Side-chain swaps in a nanobody against a Yersinia tail fiber assembly protein

The target is a tail fiber assembly protein from Yersinia: MTKEKYSTEVEQAKLGKNGLAISSGWIKIFNANHDNGEYIGAGMEYLPIGVGLPAQAYADEPVKPAEGMALRRKSDGSAWEEVVDHRGEVAYSKNDRCPQIVTFIGDLPEGLTLLQPATDFDVWNGKGWVTDTEMMKRHQIEMAQARKLNLQAEANAIMAPLQAAVKHGMASDEEKARLDAWEKYTVLLSRVDVSTAPDIEWPVSPE

The starting binder is a nanobody, numbered sequentially along its chain: DVQLVESGGGLVQPGGSLRLSCAASESIFNYLFMAWYRQGPGEQRELVAVINSGGSSNYADSVKGRFTISRDNAKNMVYLLMSNLRPEDTAVYYCNRPNFNPWGQGTQVTVSS

A model of the two together, with the target as the first chain:
């Protein structure tokens, strides 16, 4: 078909039933991202007779997706589809609670959830997070024991020079009273039962 | 009623580095997750990094390899080390717990030659 000289008309391509142009010209196309099929925009393509659309380009116009959805080409190439869009949200591994920022469109893989675990001891039960209270209690006891040991060490460091001053007859009345207060504190501290964590009433230090 | 105060922002040239700090008014060791967000001019706030209590972290694709989130539970601090900064990193940066309100004032980062 010879184009008329000085025509101001834009030739439009028509696609046959086999997807190949039966008349040459321009056609509006809708492009999908090569990697994930996400709609990336419309364009115009010139098609010679007998030529089909470029790869990842389609002639069917998509419907604007609802808020919170993304627009993707079905994997078989048949149509546009809406898929959920969780990009920028935090998802959590059901196995180990590790966070990841969602960078993909569509449903979460089976191993991920958007539900945020509350503790380091939460385990997934198939529907949600459930806290392993035995592991949590064990950890709380471990932390309480470490605190008790640290407080004992601090008290002993304060008491050491005071004890030496008393032993060598060098202590003032104020130093003797201070030593007495710290000694009473260490007695109360020694009686702390870490197995009652987290419900521990810690003695108040003298200072 | 934990208050979070962001700091460390400023003007920096492309390719430069900054370290942002987030100071908490109370202990953050009970917060399983802490995060950094940013909001550029005319843009929605976006999550850039998240870290759990044990130090495992994840990043938005736009900052992977350039930003590092860390936390110091003893000092009640969360940090964002930003390197190889680009003009598109220009934003107000906020720290918070994921899905939690309210937000702090943020700290401005401007990357410009």
């Amino acid at each position: 078909m010879t184009k008329e000289k000085y025509s101001t008309e834009v030739e439009q391509a028509k696609l046959g039933k086999n997807g190949l142009a039966i008349s040459s010209g321009w056609i509006k196309i809708f492009n999908a991202n090569h990697d994930n099929g996400e709609y990336i925009g419309a364009g115009m393509e010139y098609l010679p007779i007998g030529v089909g659309l470029p790869a990842q380009a389609y002639a069917d116009e998509p419907v604007k997706p609802a808020e919170g959805m993304a627009l993707r080409r079905k994997s078989d190439g048949s149509a546009w589809e809406e898929v959920v869009d969780h990009r920028g949200e935090v998802a959590y591994s059901k196995n180990d609670r590790c966070p990841q920022i969602v960078t993909f469109i569509g449903d979460l893989p089976e191993g991920l959830t958007l539900l945020q675990p509350a503790t380091d001891f939460d385990v997934w039960n198939g529907k949600g997070w459930v806290t392993d209270t035995e592991m949590m209690k064990r950890h709380q006891i471990e932390m309480a024991q470490a605190r008790k040991l640290n407080l004992q060490a601090e008290a002993n460091a304060i008491m050491a020079p005071l004890q030496a001053a008393v032993k060598h007859g060098m202590a003032s009345d104020e130093e003797k009273a201070r030593l007495d207060a710290w000694e009473k504190y260490t007695v109360l501290l020694s009686r702390v039962d870490v197995s009652t964590a987290p419900d521990i009433e810690w003695p108040v230090s003298p200072e | 009623d934990v208050q979070l105060v962001e700091s460390g922002g400023g003007l920096v040239q492309p390719g430069g580095s900054l370290r942002l700090s987030c100071a908490a008014s109370e202990s953050i060791f009970n917060y399983l997750f802490m995060a950094w967000y940013r909001q550029g001019p005319g843009e929605q706030r976006e999550l850039v990094a998240v870290i759990n209590s044990g130090g495992s972290s994840n990043y938005a694709d736009s900052v992977k390899g350039r930003f590092t989130i860390s936390r110091d539970n003893a000092k009640n601090m969360v940090y964002l080390l930003m390197s190889n900064l680009r003009p598109e990193d220009t934003a107000v940066y906020y720290c918070n717990r994921p899905n939690f309100n309210p937000w702090g004032q943020g700290t401005q980062v401007t990357v410009s030659s």

All structures and binding outcomes here are computed predictions rather than measurements.

The first mutant is L32S, in the binder's CDR1 loop, where leucine rests against target P117, T119 and D120. Compared with the template (the best design so far, here the starting one), it is predicted to reduce affinity sharply, and L32 stays. The mutant has no reliable bound pose. Serine may be too short to cover this target loop.

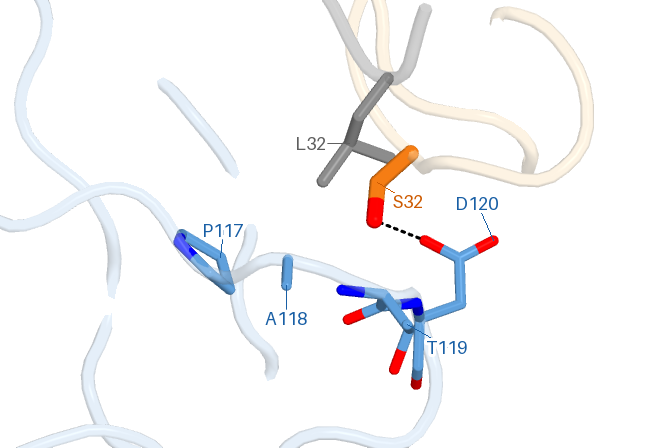
Binder swap L32S, with the old side chain in gray, the new one in orange and target P117 through D120 in blue. Throughout, dashed lines are the polar contacts of just the one model drawn; the text counts only contacts that most of the models share.

L32P puts proline in place of the same leucine beside target P117, T119 and D120. This swap is expected to lower affinity greatly and is discarded. Its contacts cannot be assigned with confidence. Proline has little reach and restricts the backbone, either of which could spoil the fit of CDR1.

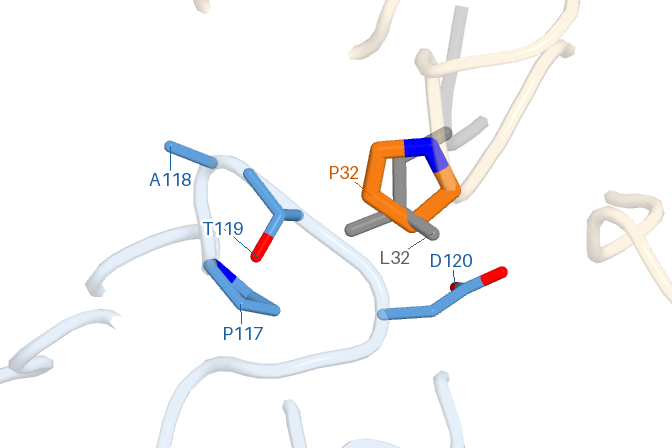
Binder swap L32P beside target P117 through D120.

L32F offers an aromatic ring to the three target residues that leucine touches. Against the template, it likely loses on binding by a wide margin, so leucine remains. No convincing complex emerges. Hydrophobicity alone appears insufficient here, perhaps because a broad, rigid ring cannot lie where leucine does.

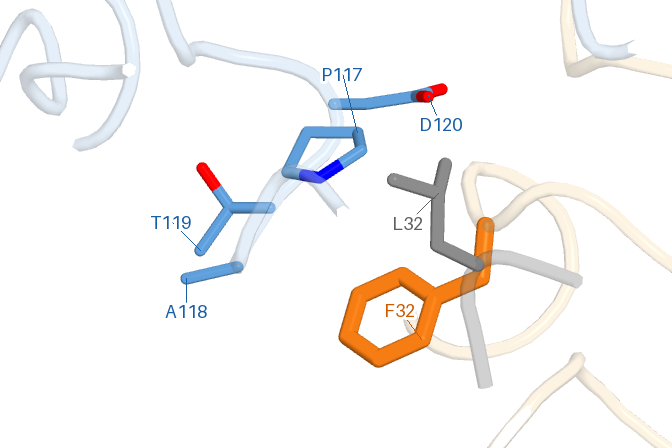
Binder swap L32F beside target P117 through D120.

N52S shortens a binder CDR2 residue that only grazes target P99. This mutant is predicted to bind better and becomes the template. Serine also just grazes P99, while binder framework residue L47 loses its contact with target V90. These contacts do not explain the gain, though a smaller side chain may let CDR2 settle more easily.

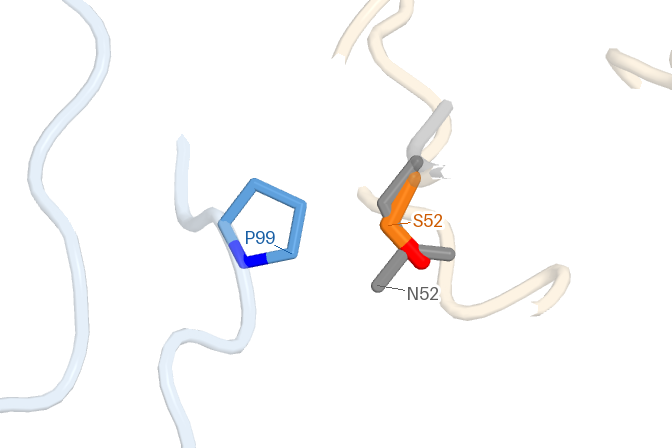
Binder swap N52S near target P99.

L32S is now made on the template carrying S52, where leucine still meets target P117, T119 and D120. It is predicted to weaken binding severely and is set aside. Again the binder cannot be placed reliably, suggesting that the CDR2 swap does not compensate for a shortened residue 32.

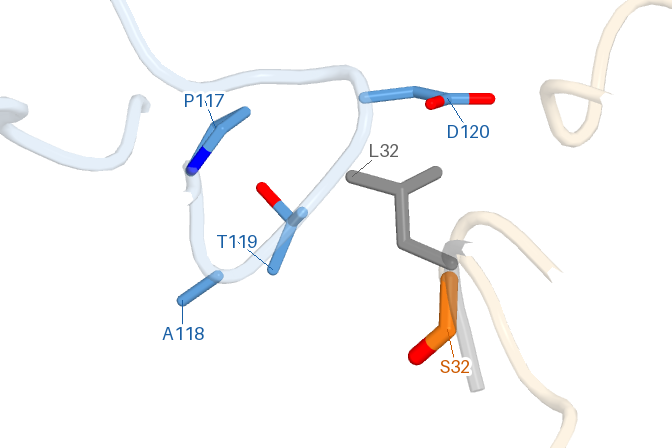
Binder swap L32S with target P117 through D120.

L32E brings a negative charge to leucine's place against target P117, T119 and D120. The swap is expected to leave affinity roughly intact, and the template is unchanged. Glutamate retains contact with T119 and D120, loses P117 and puts its charge near the like charge of D120. Elsewhere, binder L47 regains target V90. Glutamate's flexible stem may supply some of leucine's packing, with the recovered contact perhaps offsetting repulsion.

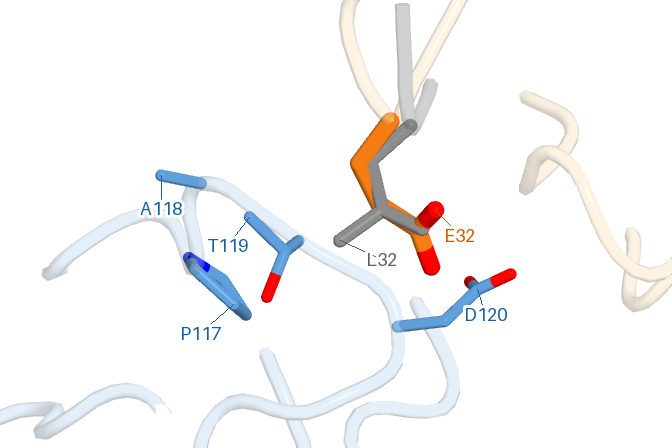
Binder swap L32E beside target P117 through D120.

P98N alters the binder's CDR3, where proline lightly brushes target V90, Y92 and Q116. Against the template, it likely loses heavily on binding and is not kept. The mutant yields no trustworthy pose. Since the original contacts are so slight, proline's value may lie in holding the loop in shape.

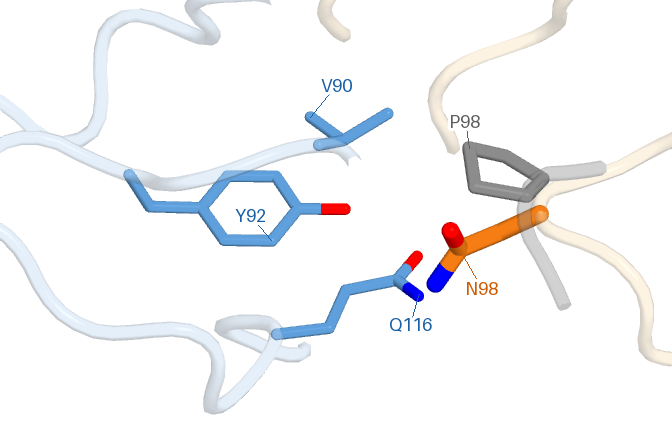
Binder swap P98N, laid onto the template's pose, with target V90, Y92 and Q116.

L32V replaces the binder leucine lying against target P117, T119 and D120 with a shorter hydrophobic residue. The mutant is predicted to bind far worse and is dropped. How it would sit on the target is unresolved. Valine branches next to the backbone and probably lacks the reach that leucine and glutamate share.

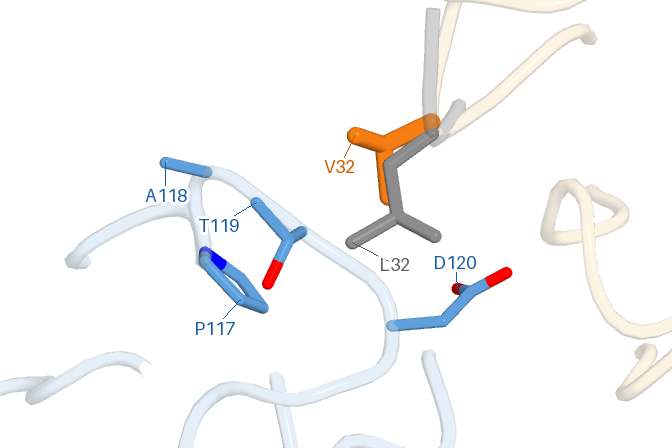
Binder swap L32V beside target P117 through D120.

F29L changes a binder CDR1 phenylalanine that has no consistent target contact in the template. It is predicted to reduce affinity markedly, so F29 is retained. Leucine makes no consistent contact either, and binder V50 loses its contact with target I101. Local contacts do not account for the loss, but the ring may support CDR1 and thereby the way the whole binder sits.

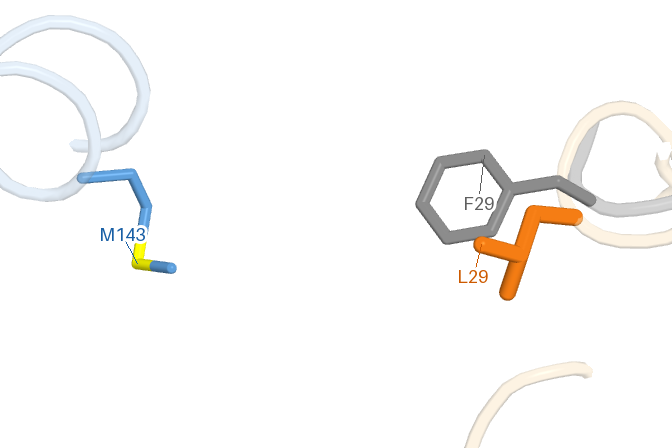
Binder swap F29L with target M143.

P98S puts a small polar residue in place of the CDR3 proline that skims target V90, Y92 and Q116. This swap is expected to lower affinity steeply, and proline stays. No dependable binding arrangement is found. The similar results for serine and asparagine fit the idea that the loop relies on proline's rigidity.

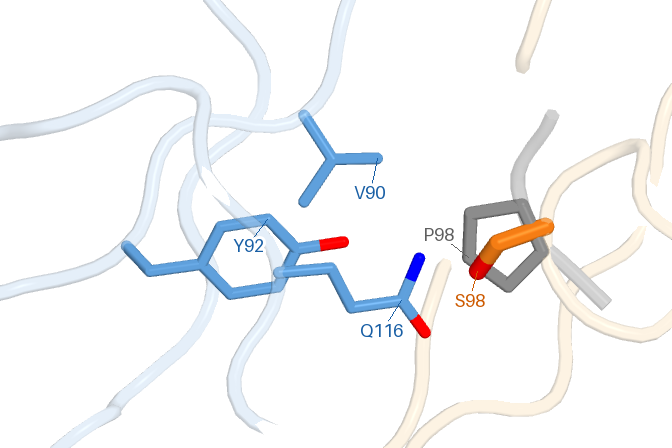
Binder swap P98S, laid onto the template's pose, with target V90, Y92 and Q116.

L32H introduces a polar ring where binder leucine meets target P117, T119 and D120. It likely falls far behind the template on binding and is discarded. The pose is too uncertain to give new contacts. As with phenylalanine, a flat ring may be a poor shape for this surface.

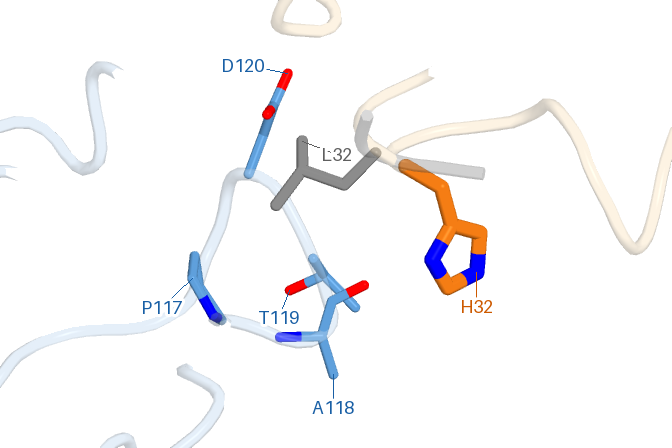
Binder swap L32H beside target P117 through D120.

N58S shortens a binder CDR2 asparagine that lies against target Q100 and hydrogen-bonds to the backbone of target I101. Predicted to bind better, this mutant becomes the template, carrying both S52 and S58. Serine preserves the Q100 contact and the hydrogen bond, so the contacts alone do not explain the gain. It may form the same bond with less crowding or less loss of side-chain freedom.

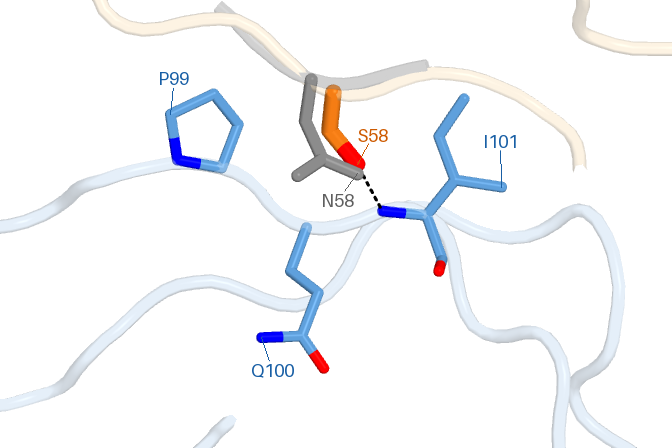
Binder swap N58S beside target P99, Q100 and I101.

L32Y substitutes tyrosine for the binder leucine covering target P117, T119 and D120. Compared with the new template, it is predicted to cut affinity drastically and is not carried forward. It has no credible docked position. Together with phenylalanine and histidine, it suggests that rings fit poorly here whatever their polarity.

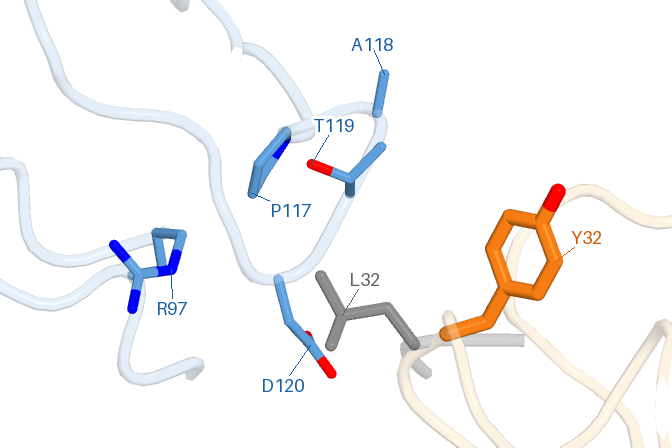
Binder swap L32Y with target R97 and P117 through D120.

N99T changes a binder CDR3 asparagine in marginal contact with target Q116. The swap is expected to lower affinity, though less severely than the earlier losses, and N99 stays. Threonine makes the same marginal contact, leaving the cause unclear. Its branching near the backbone might disturb the loop beside binder P98.

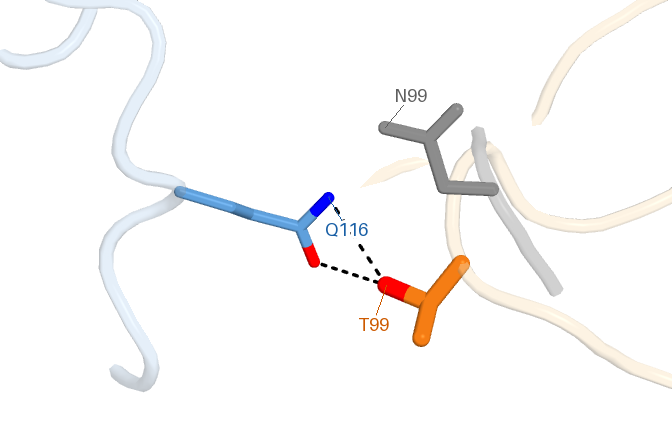
Binder swap N99T near target Q116.

V50W enlarges a binder CDR2 valine nestled against target P99 and I101. Against the template, it likely loses badly on binding, and valine is kept. The mutant cannot be positioned with confidence. Tryptophan probably needs more room than this target strand allows and holds the surfaces apart.

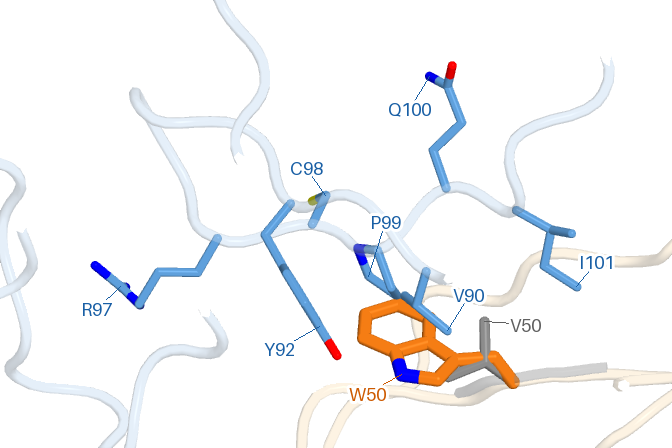
Binder swap V50W, laid onto the template's pose, with target V90, Y92 and R97 through I101.

The best design carries N52S and N58S and is predicted to bind far better than the starting nanobody: DVQLVESGGGLVQPGGSLRLSCAASESIFNYLFMAWYRQGPGEQRELVAVISSGGSSSYADSVKGRFTISRDNAKNMVYLLMSNLRPEDTAVYYCNRPNFNPWGQGTQVTVSS

Its interface is modelled with moderate confidence. In this complex, binder S52 rests on target P99, binder S56 on target C98 and binder F29 on target M143, while the backbone of binder P98 hydrogen-bonds to target Q116.

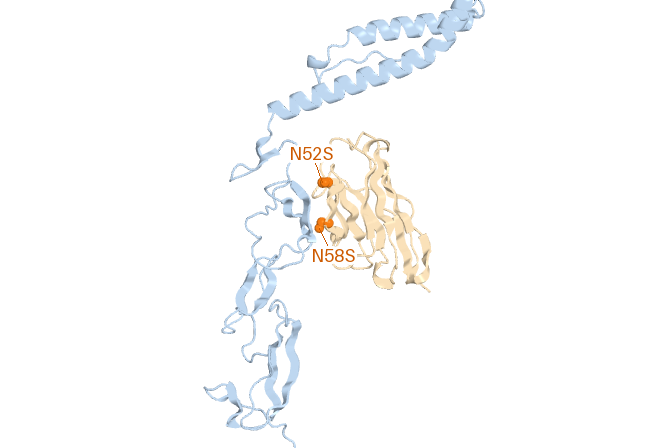
The final complex, with the target in pale blue, the binder in pale orange and the swapped side chains S52 and S58 as orange spheres.

Along the target strand from C98 to I101, the predictions favor compact binder side chains: valine at 50 and serines at 52 and 58, the last hydrogen-bonding to the strand's backbone. Against the target loop from P117 to D120, they favor a medium-length, flexible side chain at binder position 32, either leucine or, without gain, glutamate. They also favor keeping binder F29, P98 and N99.

Other binder residues complete the modelled interface, though no swap tests them. Aromatic F33 spans target Y92, P99, Q116 and P117, L47 meets target I101, S53 hydrogen-bonds to target D120, and D61 touches target T103. The predictions argue against short or cyclic side chains at binder position 32, tryptophan's bulk at 50, and assuming that a residue with little target contact is free to change.